The target is the toxin CcdB from Gammaproteobacteria.

Target sequence: MKQFDLYVNTDSDSHATYPFFVDVQSNLLDGLNSRVVIPIASAQDAKAFPKNLCPLVEIGGWKYALLTHQITTVSVSFLTQKEGSLLLNRTDIISALDFLLTGI

Starting minibinder sequence: SIEEILQELLREFDEVQKTAKSEEDRKARGRKVAIRYMERARRMGNDDLYDAIRDFGIMFLLGTLEAALKN

Co-folded model of the target and the binder:
């Protein structure tokens, strides 16, 4: 698994609200048994937040948003269904992570 | 070395954990530690180290750092 890999949320209780997660953990930390992930939801769910915190992404032709303020950690065993990669969105995602930590 | 810098960071996070007066204090001090080490990595021109420090900072703020390190 690599930074910016996209995963389907396989949890039936939360899938409708958060259909995907993106792995944002740096490559230096690949040896850990947990991953830092950002849940991905409909673009509508992110309208109340700045786009530099909740960037928009396109998955399968549809618009979603990263809910960066809901960043969390999961066990690597949760990340089983890779859907693709958000590597093309790297700059926006990194800027959101920096904003979350520093406010800039 | 990179490993030494990360160990210094982890020791500072541990000190914050042990001495914080409140959750608000823990998060405020943890954030400052992370930013200081990220600035150090930036001055070294080491983007991978910068990203790792940010991740550890996020894990510390989430309260999941110790669990992540016990793997």
């Amino acid at each position: 698994m690599k930074q910016f890999d996209l995963y389907v949320n396989t949890d039936s209780d939360s899938h409708a609200t958060y259909p995907f997660f993106v792995d944002v953990q740096s490559n230096l930390l690949d040896g850990l048994n947990s991953r830092v992930v950002i849940p991905i939801a409909s673009a509508q769910d992110a309208k109340a937040f700045p786009k530099n915190l909740c960037p928009l992404v396109e998955i399968g032709g549809w618009k979603y948003a990263l809910l960066t303020h809901q960043i969390t950690t999961v066990s690597v065993s949760f990340l089983t269904q890779k859907e693709g990669s958000l590597l093309l969105n790297r700059t926006d995602i990194i800027s959101a992570l920096d904003f979350l930590l520093t406010g800039i | 070395s990179i490993e030494e810098i990360l160990q210094e960071l982890l020791r500072e996070f541990d000190e914050v954990q042990k001495t914080a007066k409140s959750e608000e204090d823990r998060k405020a001090r943890g954030r400052k530690v992370a930013i200081r080490y990220m600035e150090r990595a930036r001055r070294m021109g080491n983007d991978d180290l910068y990203d790792a420090i940010r991740d550890f900072g996020i894990m510390f703020l989430l309260g999941t750092l110790e669990a992540a390190l016990k793997n």

All structures and binding effects described here are computed predictions, and none is an experimental observation.

## Round 1: Positions 13 and 66

The starting binder, which is the first reference, receives two mutations: phenylalanine 13 to leucine in helix 1 and glutamate 66 to lysine in helix 4. Neither original residue is in stable contact with the target. Predicted binding improves after these mutations, and the variant becomes the reference. The new residues make no stable contact either, while binder Arg54 loses its packing against target Leu101 and binder Asp55 loses a hydrogen bond to target Ser26. The contacts do not explain the gain.

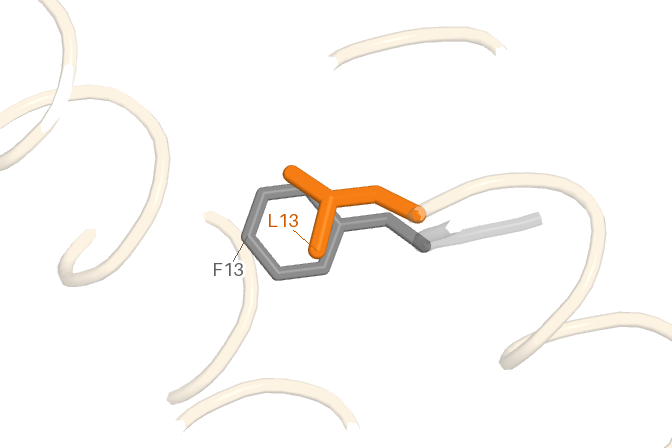
Phenylalanine 13 to leucine, with the old side chain in gray and the new in orange; target residues, blue in close-ups, are too distant to be drawn here. Here and below, any dashes link polar atoms that lie close in one sampled model; the description keeps to bonds found in a majority of the models.

## Round 2: Position 52

Alanine 52 to phenylalanine replaces a helix 3 residue that rests against target Leu28 and Leu29. The variant is predicted to bind the target far worse and is discarded. It cannot be placed reliably on the target, which suggests that the space beside these leucines is too tight for an aromatic ring.

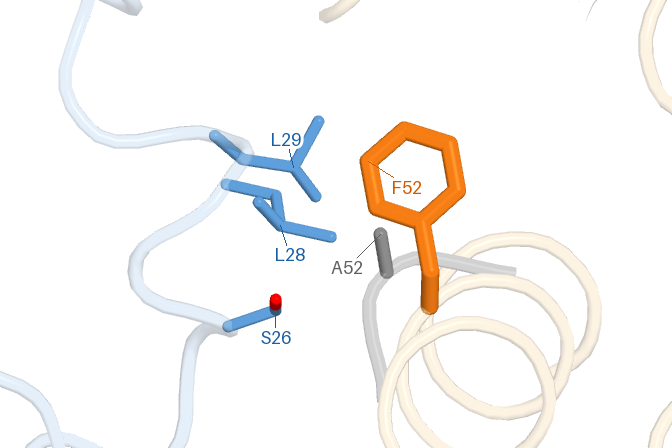
Alanine 52 to phenylalanine, beside target Ser26, Leu28 and Leu29.

## Round 3: Positions 2, 35 and 54

This round combines isoleucine 2 to leucine, isoleucine 35 to proline and arginine 54 to asparagine, in helices 1, 2 and 3 respectively. In the reference, Ile2 grazes target Leu28, Ile35 lies against target Thr102, and Arg54 contacts target Leu97 and forms a salt bridge with target Asp98. Carrying these mutations, the binder is expected to bind far worse than the reference, which is retained. No dependable complex emerges. Proline may disrupt helix 2, and asparagine cannot form the salt bridge, but their effects cannot be separated.

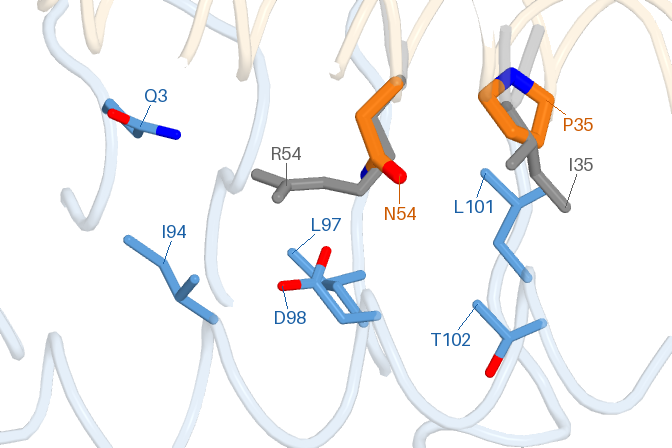
Arginine 54 to asparagine and isoleucine 35 to proline, overlaid on the reference pose near target Leu97, Asp98, Leu101 and Thr102.

## Round 4: Serine at position 68

Alanine 68 to serine adds a hydroxyl in helix 4, where the alanine lightly touches target Leu32, Asn33 and Ser34. The mutation is neutral for predicted binding and is not kept. The serine hydrogen-bonds to target Ser34, and binder Leu62 gains contact with target Ile71. The new bond may only repay the cost of removing water from the hydroxyl.

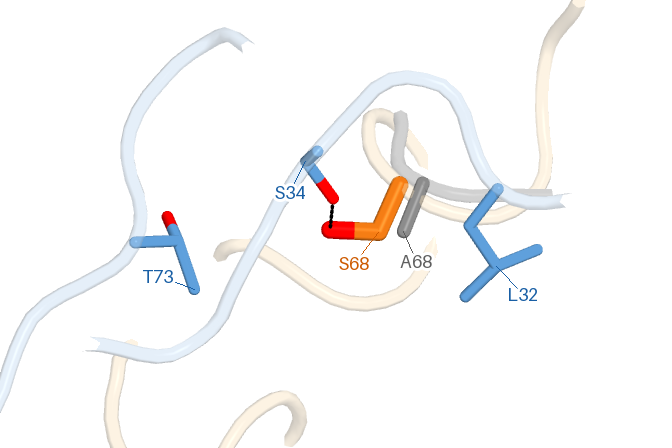
Alanine 68 to serine, with target Leu32, Ser34 and Thr73.

## Round 5: Leucine at position 68

Alanine 68 to leucine enlarges the same residue, which skims target Leu32 to Ser34. If the binder takes on this mutation, its engagement with the target is predicted to be severely impaired, so alanine stays. The leucine packs against target Leu32, but binder Asn71 loses contact with target Asn33. Since serine is tolerated, the likely problem is bulk, which may displace the end of the binder.

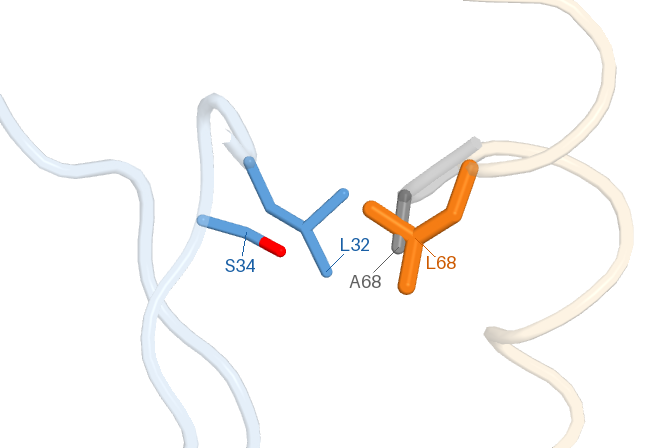
Alanine 68 to leucine, next to target Leu32 and Ser34.

## Round 6: Positions 48, 55 and 61

Helix 3 receives aspartate 48 to methionine, aspartate 55 to leucine and leucine 61 to aspartate. In the reference, Asp48 meets target Leu28, Leu61 brushes target Leu101, and Asp55 lies against target Gln25 and Leu29 while hydrogen-bonding to the target's Ser26 backbone. Computed binding deteriorates sharply after these mutations, and the reference stands.

In the variant, Met48 still meets target Leu28, and Leu55 contacts target Gln25, Ser26 and Val36 without the backbone bond. Binder Asp61 has no stable partner, and binder Tyr50 no longer packs against target Asp98. The lost hydrogen bond and a charge near a hydrophobic surface are both plausible causes.

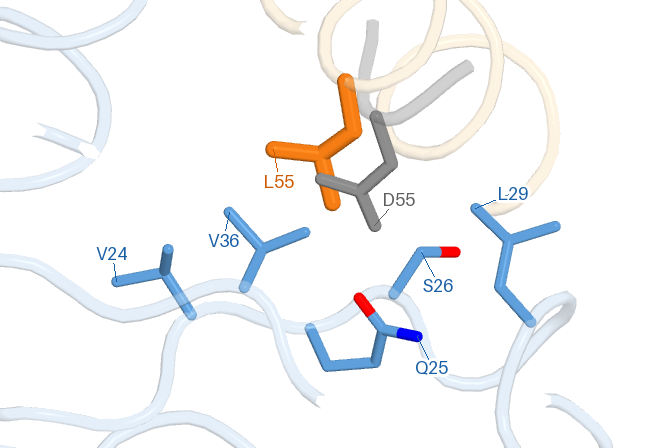
Aspartate 55 to leucine, among target Gln25, Ser26, Leu29 and Val36.

## Round 7: Position 55

Aspartate 55 to threonine alters only the residue that contacts target Gln25 and Leu29 and bonds to the backbone of target Ser26. The threonine variant is predicted to bind the target better and becomes the reference.

Threonine preserves all of these interactions. Elsewhere in the binder, Asp51 gains a hydrogen bond to target Gln3 and Leu62 reaches target Ile71, while Tyr50 gives up its bond and packing with target Asp98 and Ala52 leaves target Leu29. Threonine probably suits this partly hydrophobic site because it keeps the hydrogen bond without burying a charge.

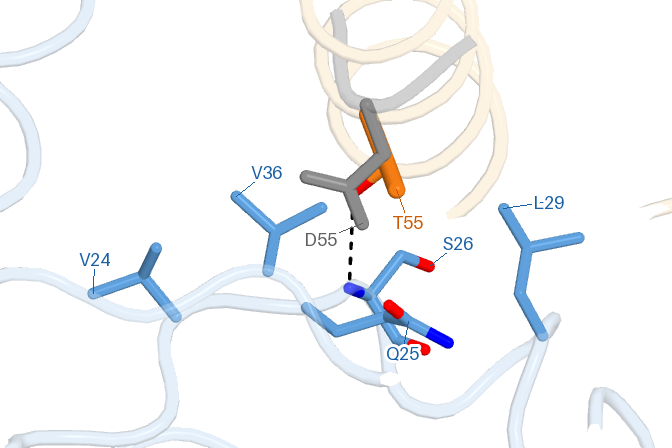
Aspartate 55 to threonine, among target Gln25, Ser26, Leu29 and Val36.

## Round 8: Positions 31, 48 and 50

Arginine 31 to lysine in helix 2 accompanies aspartate 48 to glutamate and tyrosine 50 to arginine in helix 3. Binder Arg31 hydrogen-bonds to the backbone of target Leu100 and Leu101 and packs against the latter, while Asp48 contacts target Leu28 and Tyr50 only grazes target Asp98. Carrying these mutations, the binder is modelled to bind better than the reference and replaces it.

In the new reference, Lys31 scarcely reaches the two target leucines, Glu48 remains on target Leu28, Arg50 has no stable contact, and Arg54 adds packing against target Ile94. That packing, or extra positive charge near target Asp98, may help, but no single mutation can be credited.

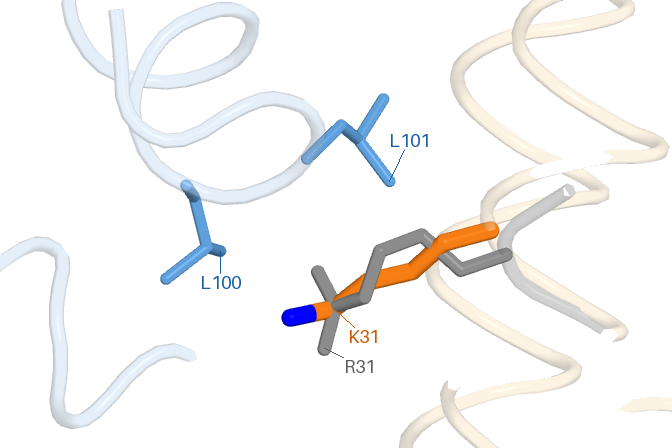
Arginine 31 to lysine, near target Leu100 and Leu101.

## Round 9: Tryptophan at position 54

Arginine 54 to tryptophan replaces the side chain that lies along target Ile94 and Leu97 and pairs with target Asp98. The mutation is strongly unfavorable for predicted binding and is rejected. Tryptophan spreads over target Val24, Val36, Ile71, Leu97 and Leu101, but the salt bridge disappears, as do the links from binder Asp51 to target Gln3 and binder Leu62 to target Ile71. Broader hydrophobic contact apparently cannot compensate for the lost charge pair and disturbed neighbors.

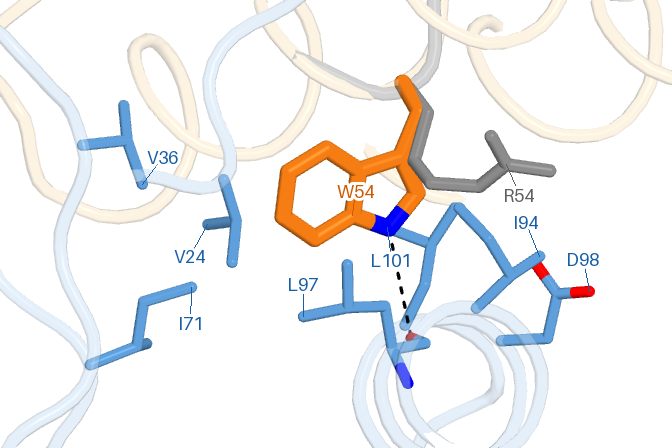
Arginine 54 to tryptophan, with target Val24, Val36, Ile71, Leu97, Asp98 and Leu101.

## Round 10: Valine at position 31

Lysine 31 to valine shortens a residue in marginal contact with target Leu100 and Leu101. If the binder takes on valine, its engagement with the target is expected to be preserved; the reference keeps lysine. Valine just brushes target Leu101, suggesting that the lysine's length and charge contribute little.

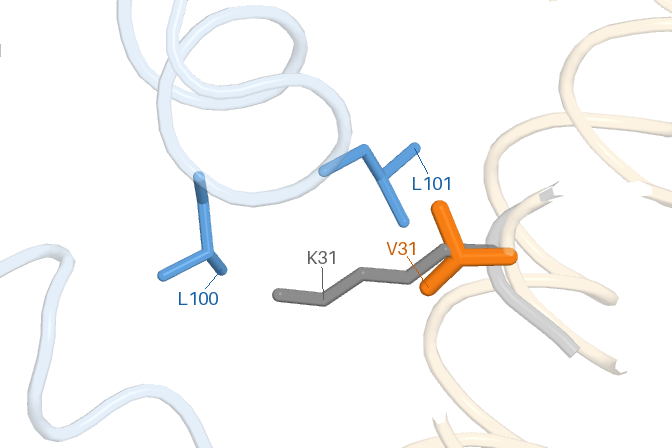
Lysine 31 to valine, near target Leu100 and Leu101.

## Round 11: Positions 31, 56 and 62

Lysine 31 to serine is joined by phenylalanine 56 to tryptophan and leucine 62 to valine, both in helix 3. In the reference, Lys31 skims target Leu100 and Leu101, Phe56 covers target Leu29, and Leu62 contacts target Ile71 and Thr72. Predicted binding deteriorates after these mutations, and none is carried forward.

In the variant, Ser31 bonds to the backbone of target Leu101, against which binder Leu61 now packs. Trp56 stays on target Leu29, whereas Val62 keeps target Ile71 but loses Thr72. The shorter reach of valine or the bulk of tryptophan could be responsible.

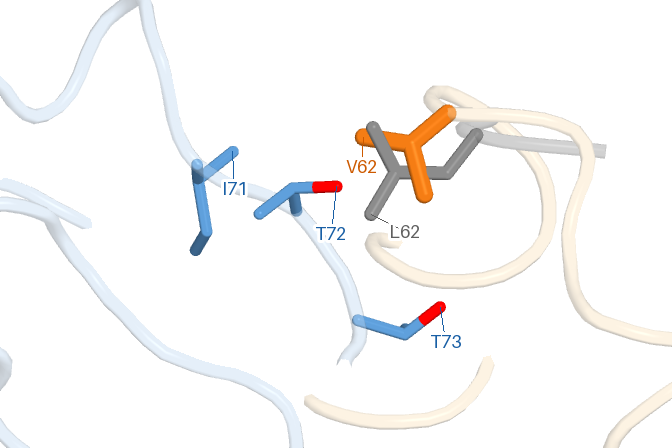
Leucine 62 to valine, beside target Ile71, Thr72 and Thr73.

## Round 12: Arginine at position 31

Lysine 31 to arginine restores the starting residue where lysine lightly touches target Leu100 and Leu101. The arginine variant is predicted to bind the target about as well, and the reference is unchanged. Arginine packs against target Leu101 and bonds to its backbone, perhaps at an offsetting cost in flexibility. This implies that the gain in round 8 owes more to the mutations at positions 48 and 50, singly or together.

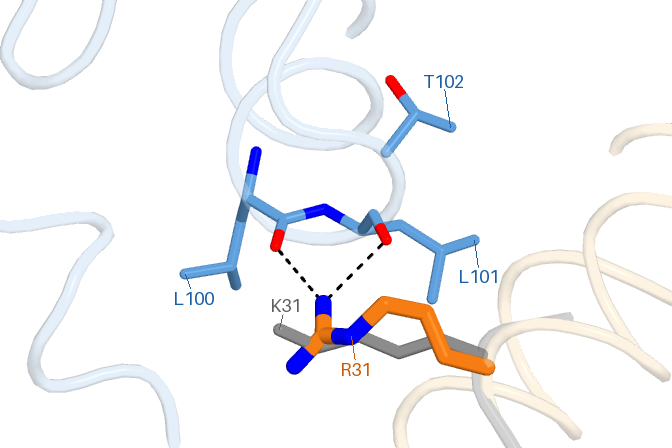
Lysine 31 to arginine, with target Leu100, Leu101 and Thr102.

## Round 13: Positions 52, 54 and 59

Helix 3 takes alanine 52 to leucine, arginine 54 to tyrosine and methionine 59 to arginine. On the target, the alanine contacts Leu28, the arginine engages Ile94, Leu97 and Asp98, and the methionine lies against Leu32 and Val36. Carrying these mutations, the binder is computed to bind far worse than the reference, which is retained.

New contacts are nevertheless plentiful. Binder Leu52 touches target Ser26, Leu28 and Leu29; Tyr54 bonds to the target backbone at Ile94 and Asp98; and Arg59 bonds to target Gln25 and Ser34. Binder Arg42 takes over the salt bridge to target Asp98, but binder Leu62 and Thr64 lose target Ile71 and Thr73, respectively. Crowding at position 52, removal of Arg54 or a charge in the methionine's hydrophobic site may outweigh the additions.

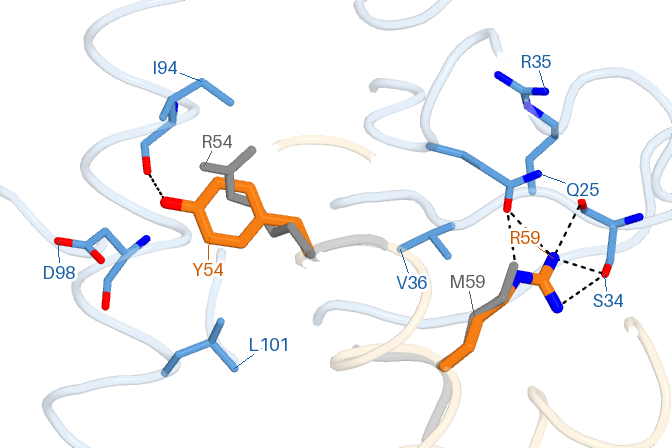
Methionine 59 to arginine and arginine 54 to tyrosine, with target Gln25, Ser34, Val36, Ile94, Asp98 and Leu101.

## Round 14: Positions 51, 55 and 58

Aspartate 51 to threonine, threonine 55 to phenylalanine and isoleucine 58 to valine fall along one face of helix 3. On the target, the aspartate engages Gln3 and Ser26, the threonine Gln25, Leu29 and the Ser26 backbone, and the isoleucine Ile71 and Leu97. The combination is highly unfavorable for predicted binding and is dropped. No reliable binding mode is found, so the cause is uncertain, although phenylalanine cannot keep the side-chain hydrogen bond at position 55 and may not fit there.

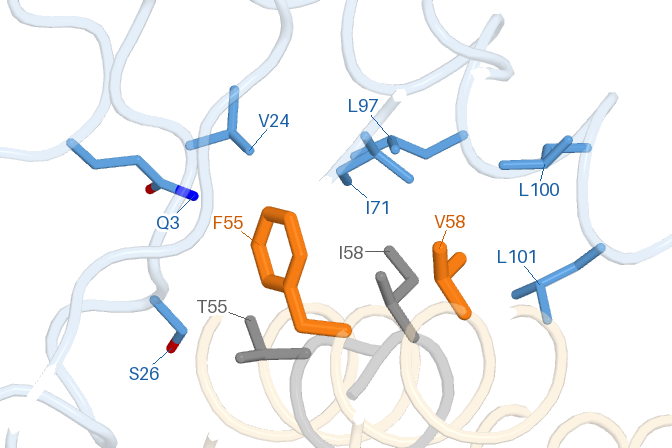
Threonine 55 to phenylalanine and isoleucine 58 to valine, near target Val24, Ser26, Ile71 and Leu97.

## Round 15: Positions 49, 56 and 61

Leucine 49 to methionine, phenylalanine 56 to aspartate and leucine 61 to valine also lie in helix 3. The two leucines graze target Leu28 and Leu101, respectively, and the phenylalanine rests on target Leu29. If the binder takes on all three, its engagement with the target is predicted to be greatly impaired, so the reference stands. The variant has no well-defined placement. A carboxylate facing target Leu29 is a plausible cause, though it is not tested alone.

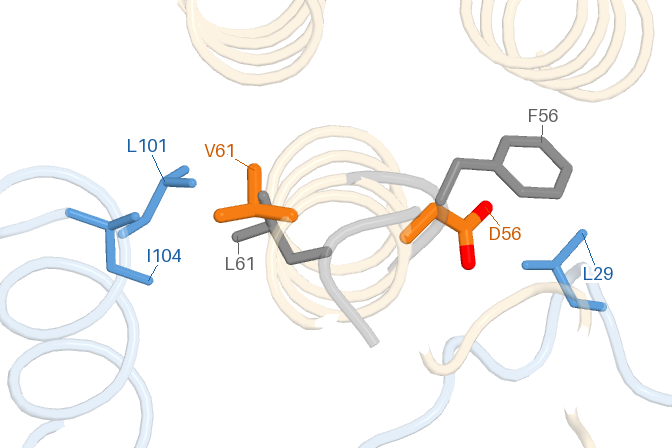
Phenylalanine 56 to aspartate and leucine 61 to valine, with target Leu29, Leu101 and Ile104.

## Round 16: Glutamine at position 54

Arginine 54 to glutamine removes the charge from the residue that contacts target Ile94 and Leu97 and pairs with target Asp98. Modelled binding deteriorates greatly after this mutation, and arginine is kept. Glutamine still touches target Leu97 and hydrogen-bonds to Asp98, but no longer packs against Ile94. Binder Asp51 trades its bond with target Gln3 for a salt bridge with target Arg90. A neutral hydrogen bond appears to be a poor substitute for arginine's charge and reach.

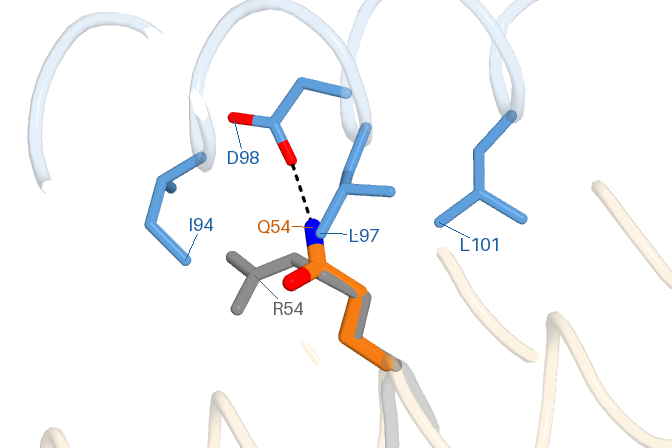
Arginine 54 to glutamine, beside target Ile94, Leu97, Asp98 and Leu101.

## The resulting design

The best design is the reference established in round 8, which has a confidently modelled interface and is predicted to bind far better than the starting binder. It carries Leu13 and Lys66 from round 1, Thr55 from round 7, and Lys31, Glu48 and Arg50 from round 8.

Final sequence: SIEEILQELLRELDEVQKTAKSEEDRKARGKKVAIRYMERARRMGNDELRDAIRTFGIMFLLGTLKAALKN

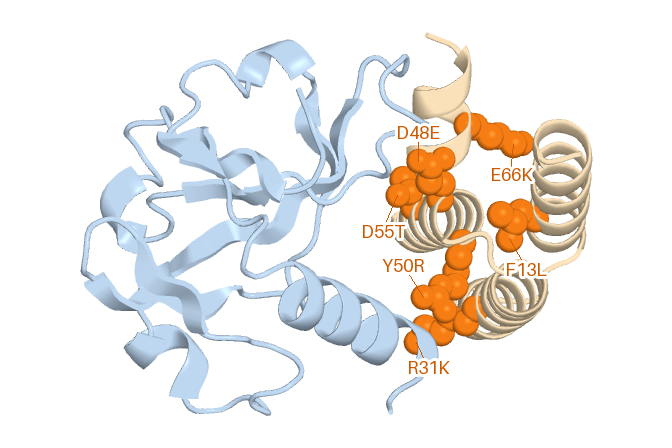
The final complex, with the target in pale blue, the binder in pale orange and side chains that differ from the start as orange spheres.

Against CcdB, the predictions favor an interface carried by binder helix 3, supported by binder Ile35 on target Thr102 and binder Thr64 on target Thr73. Binder position 54 favors arginine, which spans target Ile94 and Leu97 and pairs with Asp98; every variant lacking it is predicted to bind far worse. Position 55 favors a small hydrogen-bonding residue facing the target's Ser26 backbone, with threonine preferred to aspartate. Nearby, binder Asp51 bonds to target Gln3 and binder Glu48 rests on target Leu28.

The predictions also favor keeping the binder's hydrophobic Phe56, Ile58, Met59 and Leu62 against target Leu29, Leu32, Val36, Ile71, Thr72 and Leu97, although this evidence comes only from combined mutations. Binder positions 52 and 68 are best kept small, whereas position 31 accepts lysine, arginine or valine. The changes to avoid are bulk in the tight sites, loss of the arginine salt bridge and, more tentatively, charge at the hydrophobic positions, even when such changes add contacts.